# Editing a nanobody against a Fluviispira N-acetyltransferase

The starting nanobody lays its three binding loops (CDRs) and some framework across helices and loops of the target, a Fluviispira N-acetyltransferase. All structures and binding outcomes here are computed, not measured.

Target: MFEQFENCILNGHLVTLRPLVLKDEEALIGCFSIDYFKYFPIHYVSSKEVVSNAIERKLKNISMPFLIIENKSSKAIGMTSFANVRLHDKSLEIGSTFIENHYQKLGYNVECKLLLLQYLFENLSMNRIEFKADKLNTKSNLAMEKLGFVKEGVFRNHMIMPDGRLRDSVYYSVIKEEWPQTKRIIIDRFNKKLSQYHN

Starting design: EVQLVESGGGLVQAGGSLRLSCAASGFTVSSYNMYWYRQAPGKEREWVAAIYKGGDTYYADSVKGRFTISRDNSKNTVYLQMNSLKPEDTAVYYCNVRDVDDSGGYKYYWGQGTQVTVSS

Predicted starting complex, target first:
């Protein structure tokens, strides 16, 4: 199912994205924190668990994981994934994203989204890309709105979280017709981050 | 049917020790990652310790050096040895496993919990 993504290497200014492999558990030790997964439906306790679970989910055709690498240092700084892949409908979800605290709010996540969405819409001619966030994750919800993603609704009592809480999930999307406008919003935001933090 | 039954909780003085047990049925403990969580009154459930199917163990910072997770595969049981107990360790302790169901997803299985109370 995910064979078309095995050679997907996306080179940006700040980051490079490539398929995750089992050996990456060692690369992620230095950037791992339990706190990154507070709003995840799995509360990972080690980088080994993050990677082994991501590889198991790939083998079960549930999600396709990518490593996020900082270009300047060549360090692994996080992970992201494709999930809910509907090849016939040309639709998928981008999710299971974390980036090490040091790299947050500095444009790295913005470029990750740019690279992924550009690939999906421009190279693969996808129709729809969706995202979801825990309603309580206000920072993630605000970030998606600032990138120009369209809020589609709230799935009430969507998931049982590891601590027993019933999670409401907010769903966002970008569709093929919107991509040129959304791309401009993302590029403008990325350029502001570059000028502010990477001169 | 997946079942987890915790036992071994109780009242103990600060500085004391307790050993919790988690008897599992419906799956083989050595084939899955096994976890201990705890929940103090008015707080969110928090992770305490894990033993992975390959035998590696992991601990929350608040319990490192004081707690030890282990398993006995012949009894299909996971243990949490708790030493140097503090009043802050007072909580209901839960055993946990996930992904034992091939019908596939994030499904957490919890025991009913065992109360640990540490008096000052």
């Amino acid at each position: 199912m995910f064979e078309q993504f095995e050679n997907c290497i996306l080179n940006g200014h700040l980051v490079t994205l490539r398929p995750l492999v089992l050996k990456d558990e060692e690369a992620l030790i230095g950037c791992f924190s339990i706190d990154y997964f507070k709003y995840f439906p799995i509360h990972y306790v080690s980088s080994k668990e993050v990677v082994s679970n991501a590889i198991e989910r790939k083998l079960k055709n549930i999600s396709m994981p990518f490593l996020i690498i900082e270009n300047k240092s060549s360090k692994a700084i996080g992970m992201t994934s494709f999930a809910n892949v509907r090849l016939h409908d040309k639709s998928l979800e981008i999710g299971s994203t974390f980036i090490e605290n040091h790299y947050q709010k500095l444009g790295y996540n913005v470029e990750c989204k740019l690279l992924l969405l550009q690939y999906l819409f421009e190279n693969l001619s996808m129709n729809r890309i969706e995202f979801k966030a825990d309603k309580l994750n206000t920072k993630s919800n605000l970030a998606m709105e600032k990138l120009g993603f369209v809020k589609e609704g709230v799935f009430r009592n969507h998931m049982i979280m590891p601590d027993g809480r019933l999670r409401d999930s907010v769903y966002y999307s970008v569709i093929k017709e919107e991509w040129p406008q959304t791309k401009r919003i993302i590029i403008d935001r990325f350029n502001k981050k570059l000028s502010q933090y990477h001169n | 049917e997946v079942q987890l039954v915790e036992s071994g909780g109780g009242l103990v003085q600060a500085g004391g020790s307790l050993r919790l047990s988690c008897a599992a049925s419906g799956f083989t403990v050595s084939s899955y990652n096994m976890y201990w969580y705890r929940q103090a009154p008015g707080k969110e459930r928090e992770w305490v310790a894990a033993i992975y199917k390959g035998g590696d163990t992991y601990y929350a910072d608040s319990v490192k050096g004081r707690f030890t997770i282990s398993r006995d595969n012949s009894k299909n049981t996971v243990y949490l040895q708790m030493n140097s107990l503090k009043p802050e360790d007072t909580a209901v302790y839960y055993c946990n496993v996930r992904d034992v169901d091939d019908s596939g997803g994030y499904k957490y299985y919890w025991g009913q919990g065992t109360q640990v109370t540490v008096s000052s």

Numbering is sequential along each chain, without an antibody scheme. The binder's Tyr35, Tyr52 and Arg98 gather around target Glu49, while its Tyr106 and Tyr108 lie against target loops. Each round edits the best binder so far, called the parent sequence.

## Round 1

Problem: Asn33 in CDR1 only grazes target Glu49. What's the verdict on N33H?

Solution: Neutral, with predicted binding about unchanged. The larger histidine rests against Glu49 but apparently adds little, so Asn33 stays.

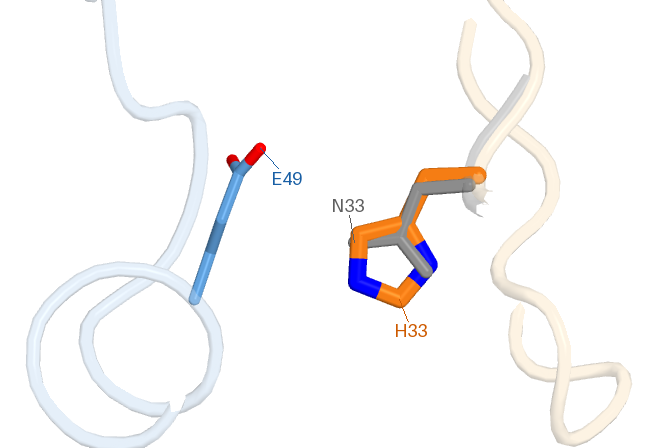
N33H beside target Glu49, with the old side chain gray, the new one orange and target residues blue. Here and below, any dashes link polar atoms that lie close in one sampled model; the discussion ignores those that don't recur across predictions.

## Round 2

Problem: In CDR3, Arg98 touches target Ile42 and salt-bridges Glu49. Tyr108 hydrogen-bonds to the target's His43 backbone and leans on Pro162. Does R98N+Y108R improve affinity?

Solution: No, predicted affinity is poorer, and the variant has no reliable placement. Losing the charge pair or the aromatic ring could be responsible.

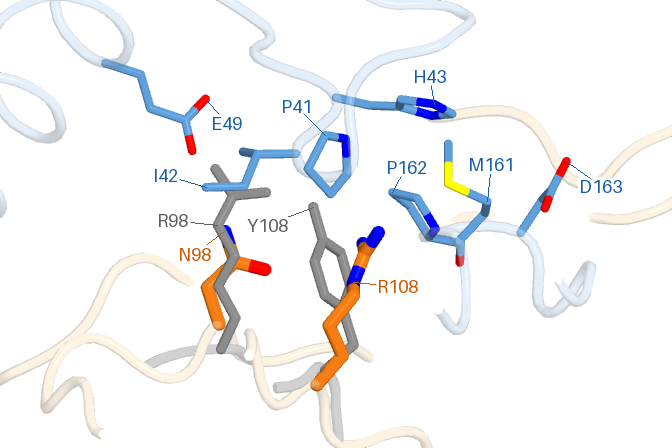
R98N+Y108R laid onto the parent's pose, near target Ile42, His43, Glu49 and Pro162.

## Round 3

Problem: Lys53 in CDR2 pairs with target Glu56. Tyr106 lies against target Pro41, Ile42 and Arg57, hydrogen-bonding to the last. How would binding shift with K53R+Y106R?

Solution: It would likely weaken, and the modelled pose becomes uncertain. Position 53 keeps its charge, but Arg106 may repel target Arg57.

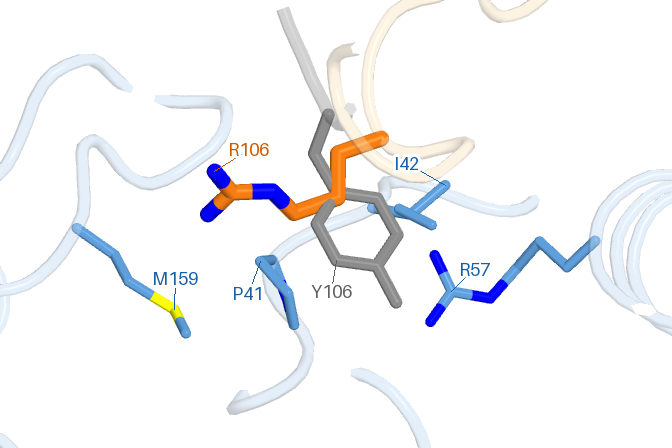
Y106R with target Pro41, Ile42, Arg57 and Met159.

## Round 4

Problem: Asp99 in CDR3 has no lasting target contact, while Tyr106 covers target Pro41, Ile42 and Arg57. Is D99G+Y106P a stronger binder or a weaker one?

Solution: A weaker one, by prediction, with no dependable pose. Proline removes the aromatic surface, and either edit could reshape the loop.

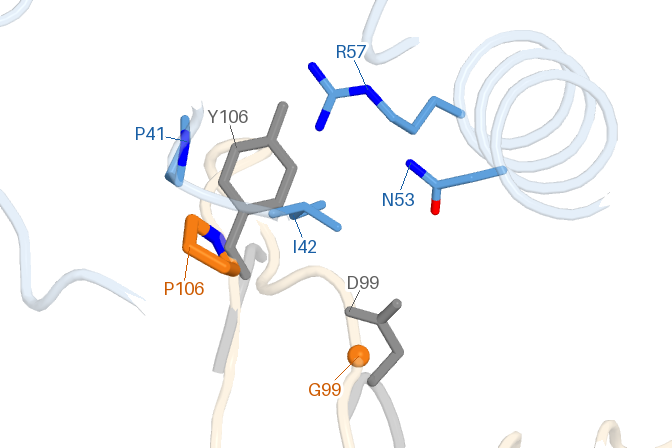
D99G+Y106P near target Pro41, Ile42, Asn53 and Arg57.

## Round 5

Problem: In CDR2, Tyr52 touches target Val45, Lys48 and Glu49 and hydrogen-bonds to Ser46 and Glu49. Tyr58 rests on target Ser46. What's the verdict on Y52H+Y58P?

Solution: Favourable: predicted binding improves. His52 still touches and hydrogen-bonds to Glu49, while Pro58 makes no consistent contact. The contacts don't explain the gain, and neither edit can be credited alone. Both enter the parent sequence.

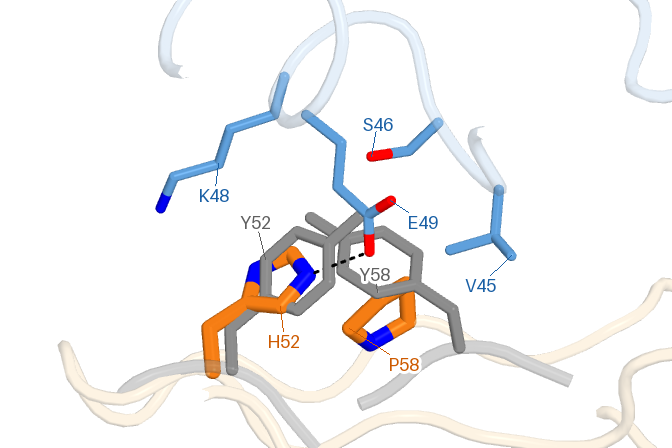
Y52H+Y58P with target Val45, Ser46, Lys48 and Glu49.

## Round 6

Problem: Asp56 in CDR2 lies against target Lys48 in a salt bridge, and Tyr106 covers target Pro41 and Ile42. Does D56N+Y106A improve affinity?

Solution: No, predicted affinity is far poorer, with no settled pose. Removing a charge and a large ring together probably costs both attraction and packing.

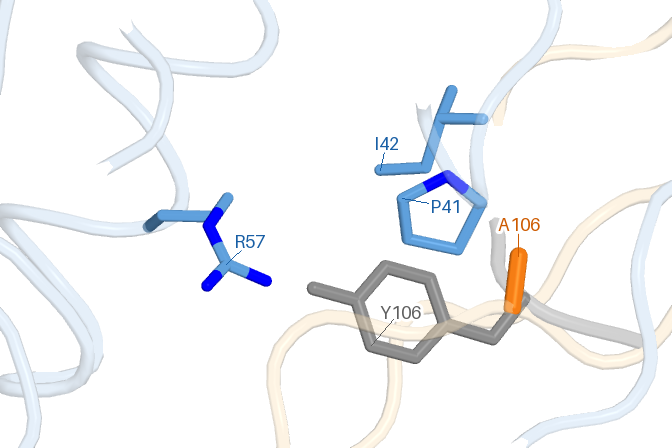
Y106A with target Pro41, Ile42 and Arg57.

## Round 7

Problem: Tyr108 still meets the target's His43 backbone and Pro162. How would binding shift with Y108R alone?

Solution: It would likely weaken greatly, and the placement becomes unreliable. Arginine can donate hydrogen bonds, but it is probably a poor substitute for an aromatic ring against proline.

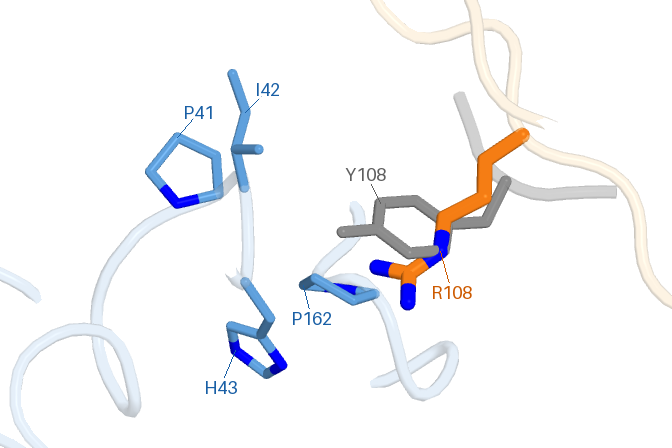
Y108R laid onto the parent's pose, near target Pro41, Ile42, His43 and Pro162.

## Round 8

Problem: Gly104 in CDR3 brushes target Ile42 and Asn53. Is G104T a stronger binder or a weaker one?

Solution: A much weaker one in the model, without a trustworthy pose. Glycine allows backbone angles that other residues resist, and this loop may need them.

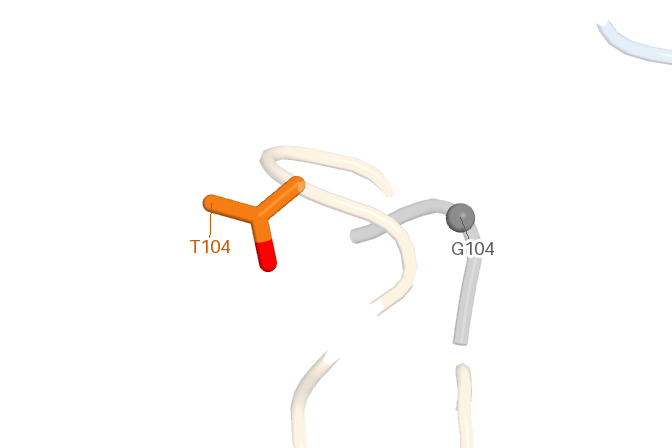
G104T laid onto the parent's pose, with no target residue near enough to draw.

## Round 9

Problem: Arg98 now hydrogen-bonds to the target's His43 backbone and pairs with Glu49. Gly105 skims target Pro41 and Ile42. What's the verdict on R98N+G105I?

Solution: Very unfavourable, with much weaker predicted binding and an unresolved pose. Asparagine lacks arginine's reach and charge, while isoleucine may strain the loop.

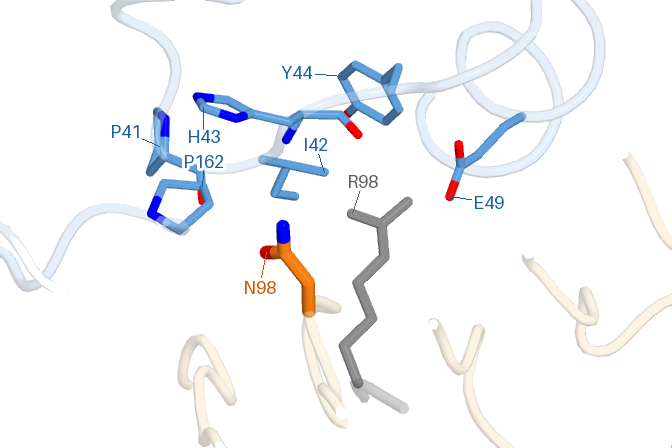
R98N near target Ile42, His43, Tyr44 and Glu49.

## Round 10

Problem: Arg98 links the target's His43 backbone and Glu49. Does R98P alone improve affinity?

Solution: No, computed affinity is far poorer, and no clear pose emerges. Proline's side chain can make neither interaction, and it may also distort the base of CDR3.

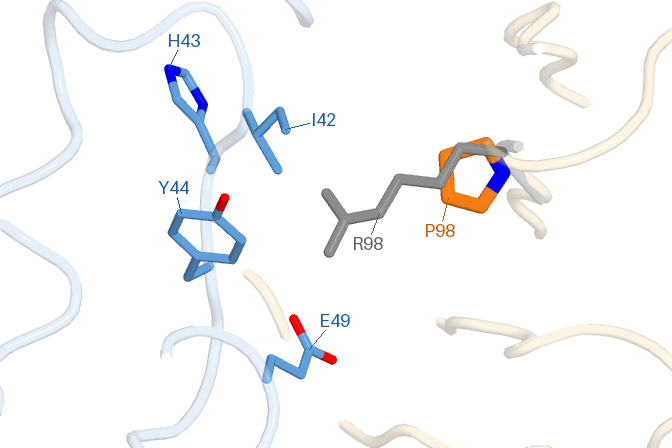
R98P laid onto the parent's pose, near target Ile42, His43, Tyr44 and Glu49.

## Round 11

Problem: Tyr35 in CDR1 touches and hydrogen-bonds to target Glu49, and Gly104 lightly meets target Ile42 and Asn53. How would binding shift with Y35R+G104F?

Solution: It would likely weaken sharply, leaving the pose in doubt. Arginine could in principle pair with Glu49, but its effect can't be separated from the loss of Gly104.

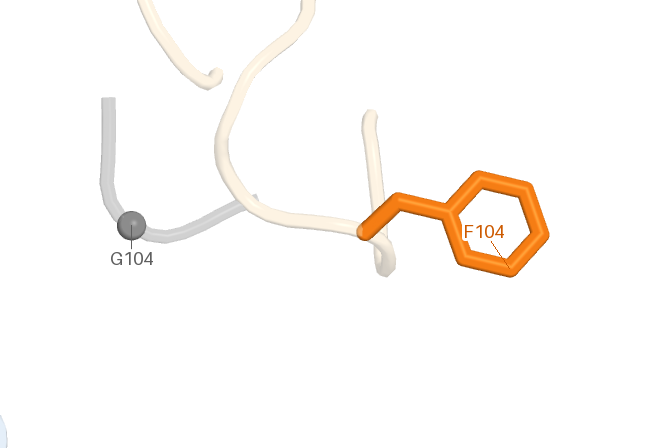
G104F laid onto the parent's pose, with no target residue near enough to draw.

## Round 12

Problem: Neither Val100 nor Lys107 in CDR3 touches the target consistently. Is V100E+K107Y a stronger binder or a weaker one?

Solution: A far weaker one, by prediction, with no convincing placement. The contacts offer no explanation, though altered loop shape or a more negative charge might matter.

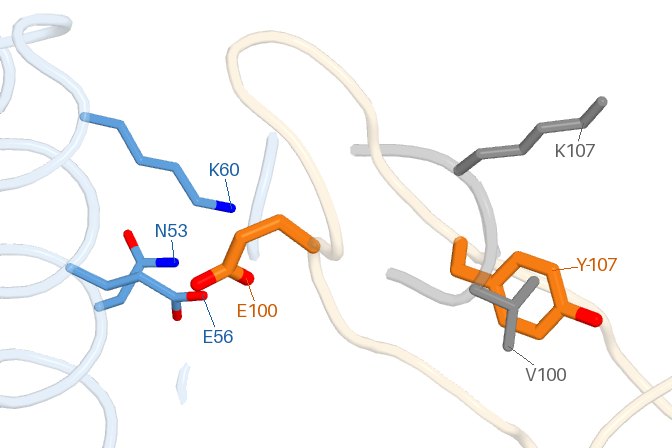
V100E+K107Y laid onto the parent's pose, near target Asn53, Glu56 and Lys60.

## Round 13

Problem: Tyr35 rests against target Glu49 and shares a hydrogen bond with it. What's the verdict on Y35K?

Solution: Favourable, with stronger predicted binding. Lys35 salt-bridges Glu49, lies along target Val45 and hydrogen-bonds to the His43 backbone. The binder's Arg98 leaves Glu49 for target Ile42 and Asn53. His52 loses its hydrogen bond to Glu49, and binder Asp102 its salt bridge to target Lys60. A well-placed positive charge apparently outweighs these losses, and Lys35 is carried forward.

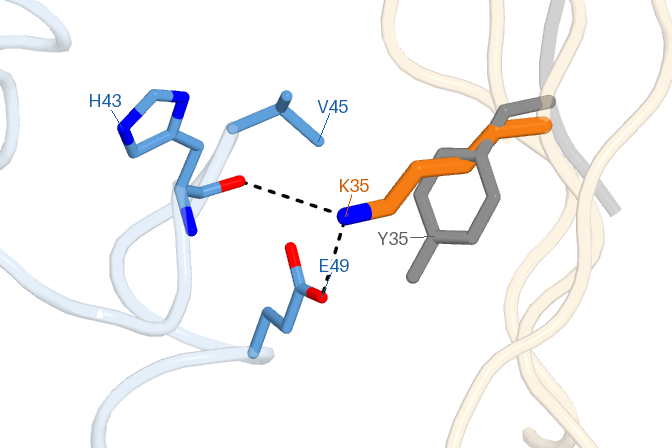
Y35K with target His43, Val45 and Glu49.

## Round 14

Problem: His52 now sits only loosely by target Val45, Ser46, Lys48 and Glu49. Does H52L improve affinity?

Solution: Yes, predicted affinity is far better. Leu52 nestles against Glu49, and binder Asp56 gains close contact with target Lys48. With Lys35 answering Glu49's charge, a compact nonpolar side chain may fit better than a polar ring. Leu52 joins the parent sequence.

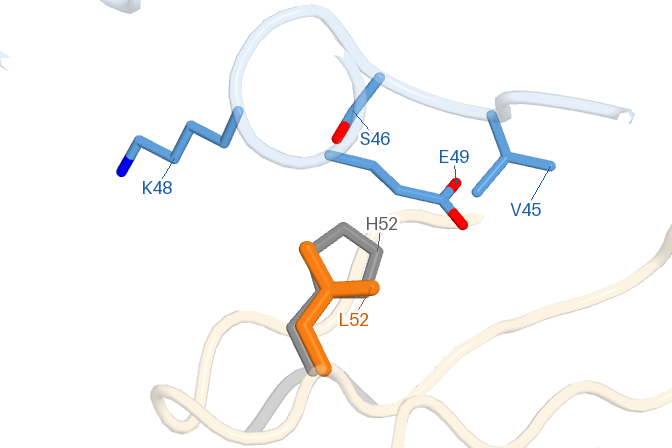
H52L with target Val45, Ser46, Lys48 and Glu49.

## Round 15

Problem: Lys35 engages the target's His43 backbone, Val45 and Glu49. How would binding shift with K35Y?

Solution: It would likely weaken a great deal. Tyrosine touches Val45 and Glu49 and hydrogen-bonds to the latter, but carries no charge. Arg98 returns from target Asn53 to Glu49, and Leu52 loses its contact there. This suggests that Lys35 also helps position its neighbours, so it stays.

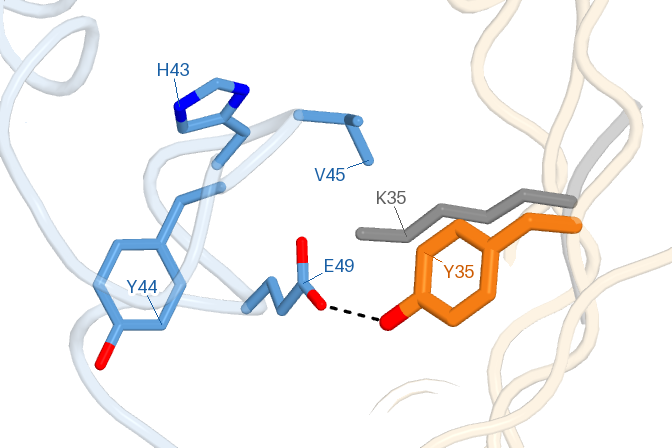
K35Y with target His43, Tyr44, Val45 and Glu49.

## Round 16

Problem: Lys53 forms a salt bridge with target Glu56. Is K53A a stronger binder or a weaker one?

Solution: A weaker one, as modelled. Alanine makes no lasting contact, and the missing charge pair is the likely cost. Binder Asp102 also loses a backbone hydrogen bond to target Lys60, and Tyr108 switches from the target's His43 backbone to that of Pro41.

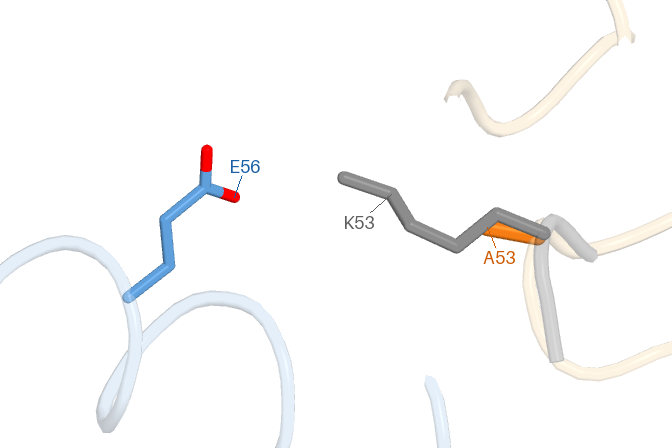
K53A with target Glu56.

## Round 17

Problem: Gly104 now makes a backbone hydrogen bond to target Arg57. What's the verdict on G104F alone?

Solution: Unfavourable, with weaker predicted binding. The ring reaches target Lys60 and Ile62, but the bond to Arg57 goes, as do those from Arg98 to target Asn53 and Asp102 to target Lys60. As with threonine, a side chain here seems to disturb the loop.

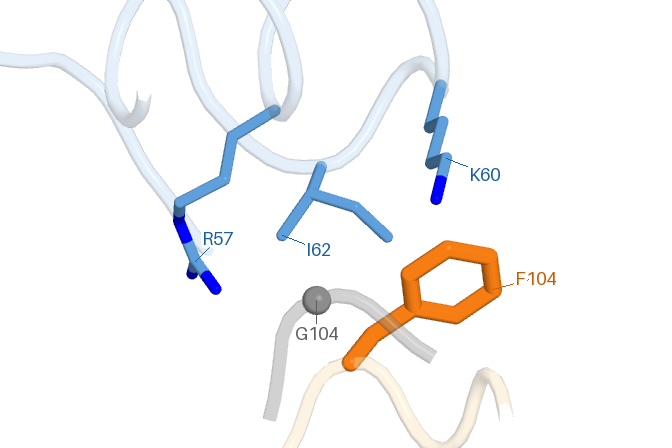
G104F with target Arg57, Lys60 and Ile62.

## Round 18

Problem: In CDR3, Ser103 grazes target Lys60 and Ile62, and Gly105 grazes target Arg57. Does S103R+G105L improve affinity?

Solution: No, predicted affinity is poorer. Neither new side chain finds a stable partner. Arg98 trades target Asn53 for Glu49, and Asp102 loses its bond to target Lys60, suggesting that the added bulk shifts the loop.

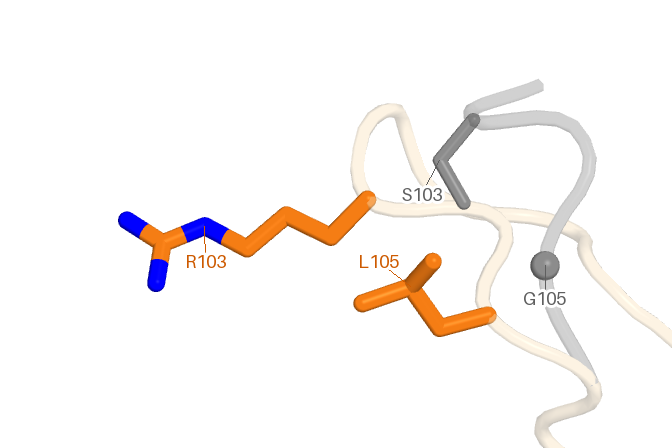
S103R+G105L, with the old binder laid onto the new pose and no target residue near enough to draw.

## The resulting design

The best design comes from round 14 and differs from the start by Y35K+Y52L+Y58P. It is predicted to bind far better, with a confidently modelled interface.

Final design: EVQLVESGGGLVQAGGSLRLSCAASGFTVSSYNMKWYRQAPGKEREWVAAILKGGDTPYADSVKGRFTISRDNSKNTVYLQMNSLKPEDTAVYYCNVRDVDDSGGYKYYWGQGTQVTVSS

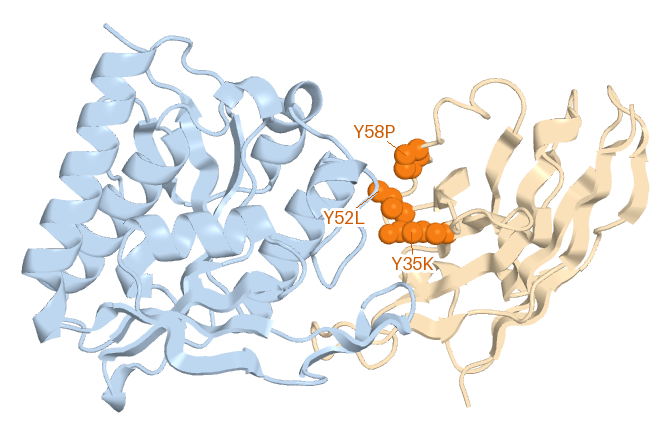
The whole final complex, with the target pale blue, the binder pale orange and the changed side chains as orange spheres.

## What the predictions favour

Around target Glu49, the predictions favour lysine at binder position 35 for charge and leucine at 52 for packing. Binder Lys53 and Asp56 supply opposite charges to target Glu56 and Lys48. Framework Trp47, never edited, covers target Ile34 and Val45. Pro58 rests on target Ser46 in the final model, though its own contribution is untested.

In CDR3, they favour long, polar Arg98 against target Ile42 and Asn53, and tyrosines on the target's loops: Tyr106 over Pro41, Ile42, Arg57 and Met159, and Tyr108 at His43 and Pro162. Tyr106 was only replaced alongside other edits, so its case is less direct.

They argue against removing these charges or rings, and against adding bulk at binder positions 103 to 105. Glycine is preferred at 104 in particular, probably because it lets the loop's backbone meet target Arg57 and Lys60.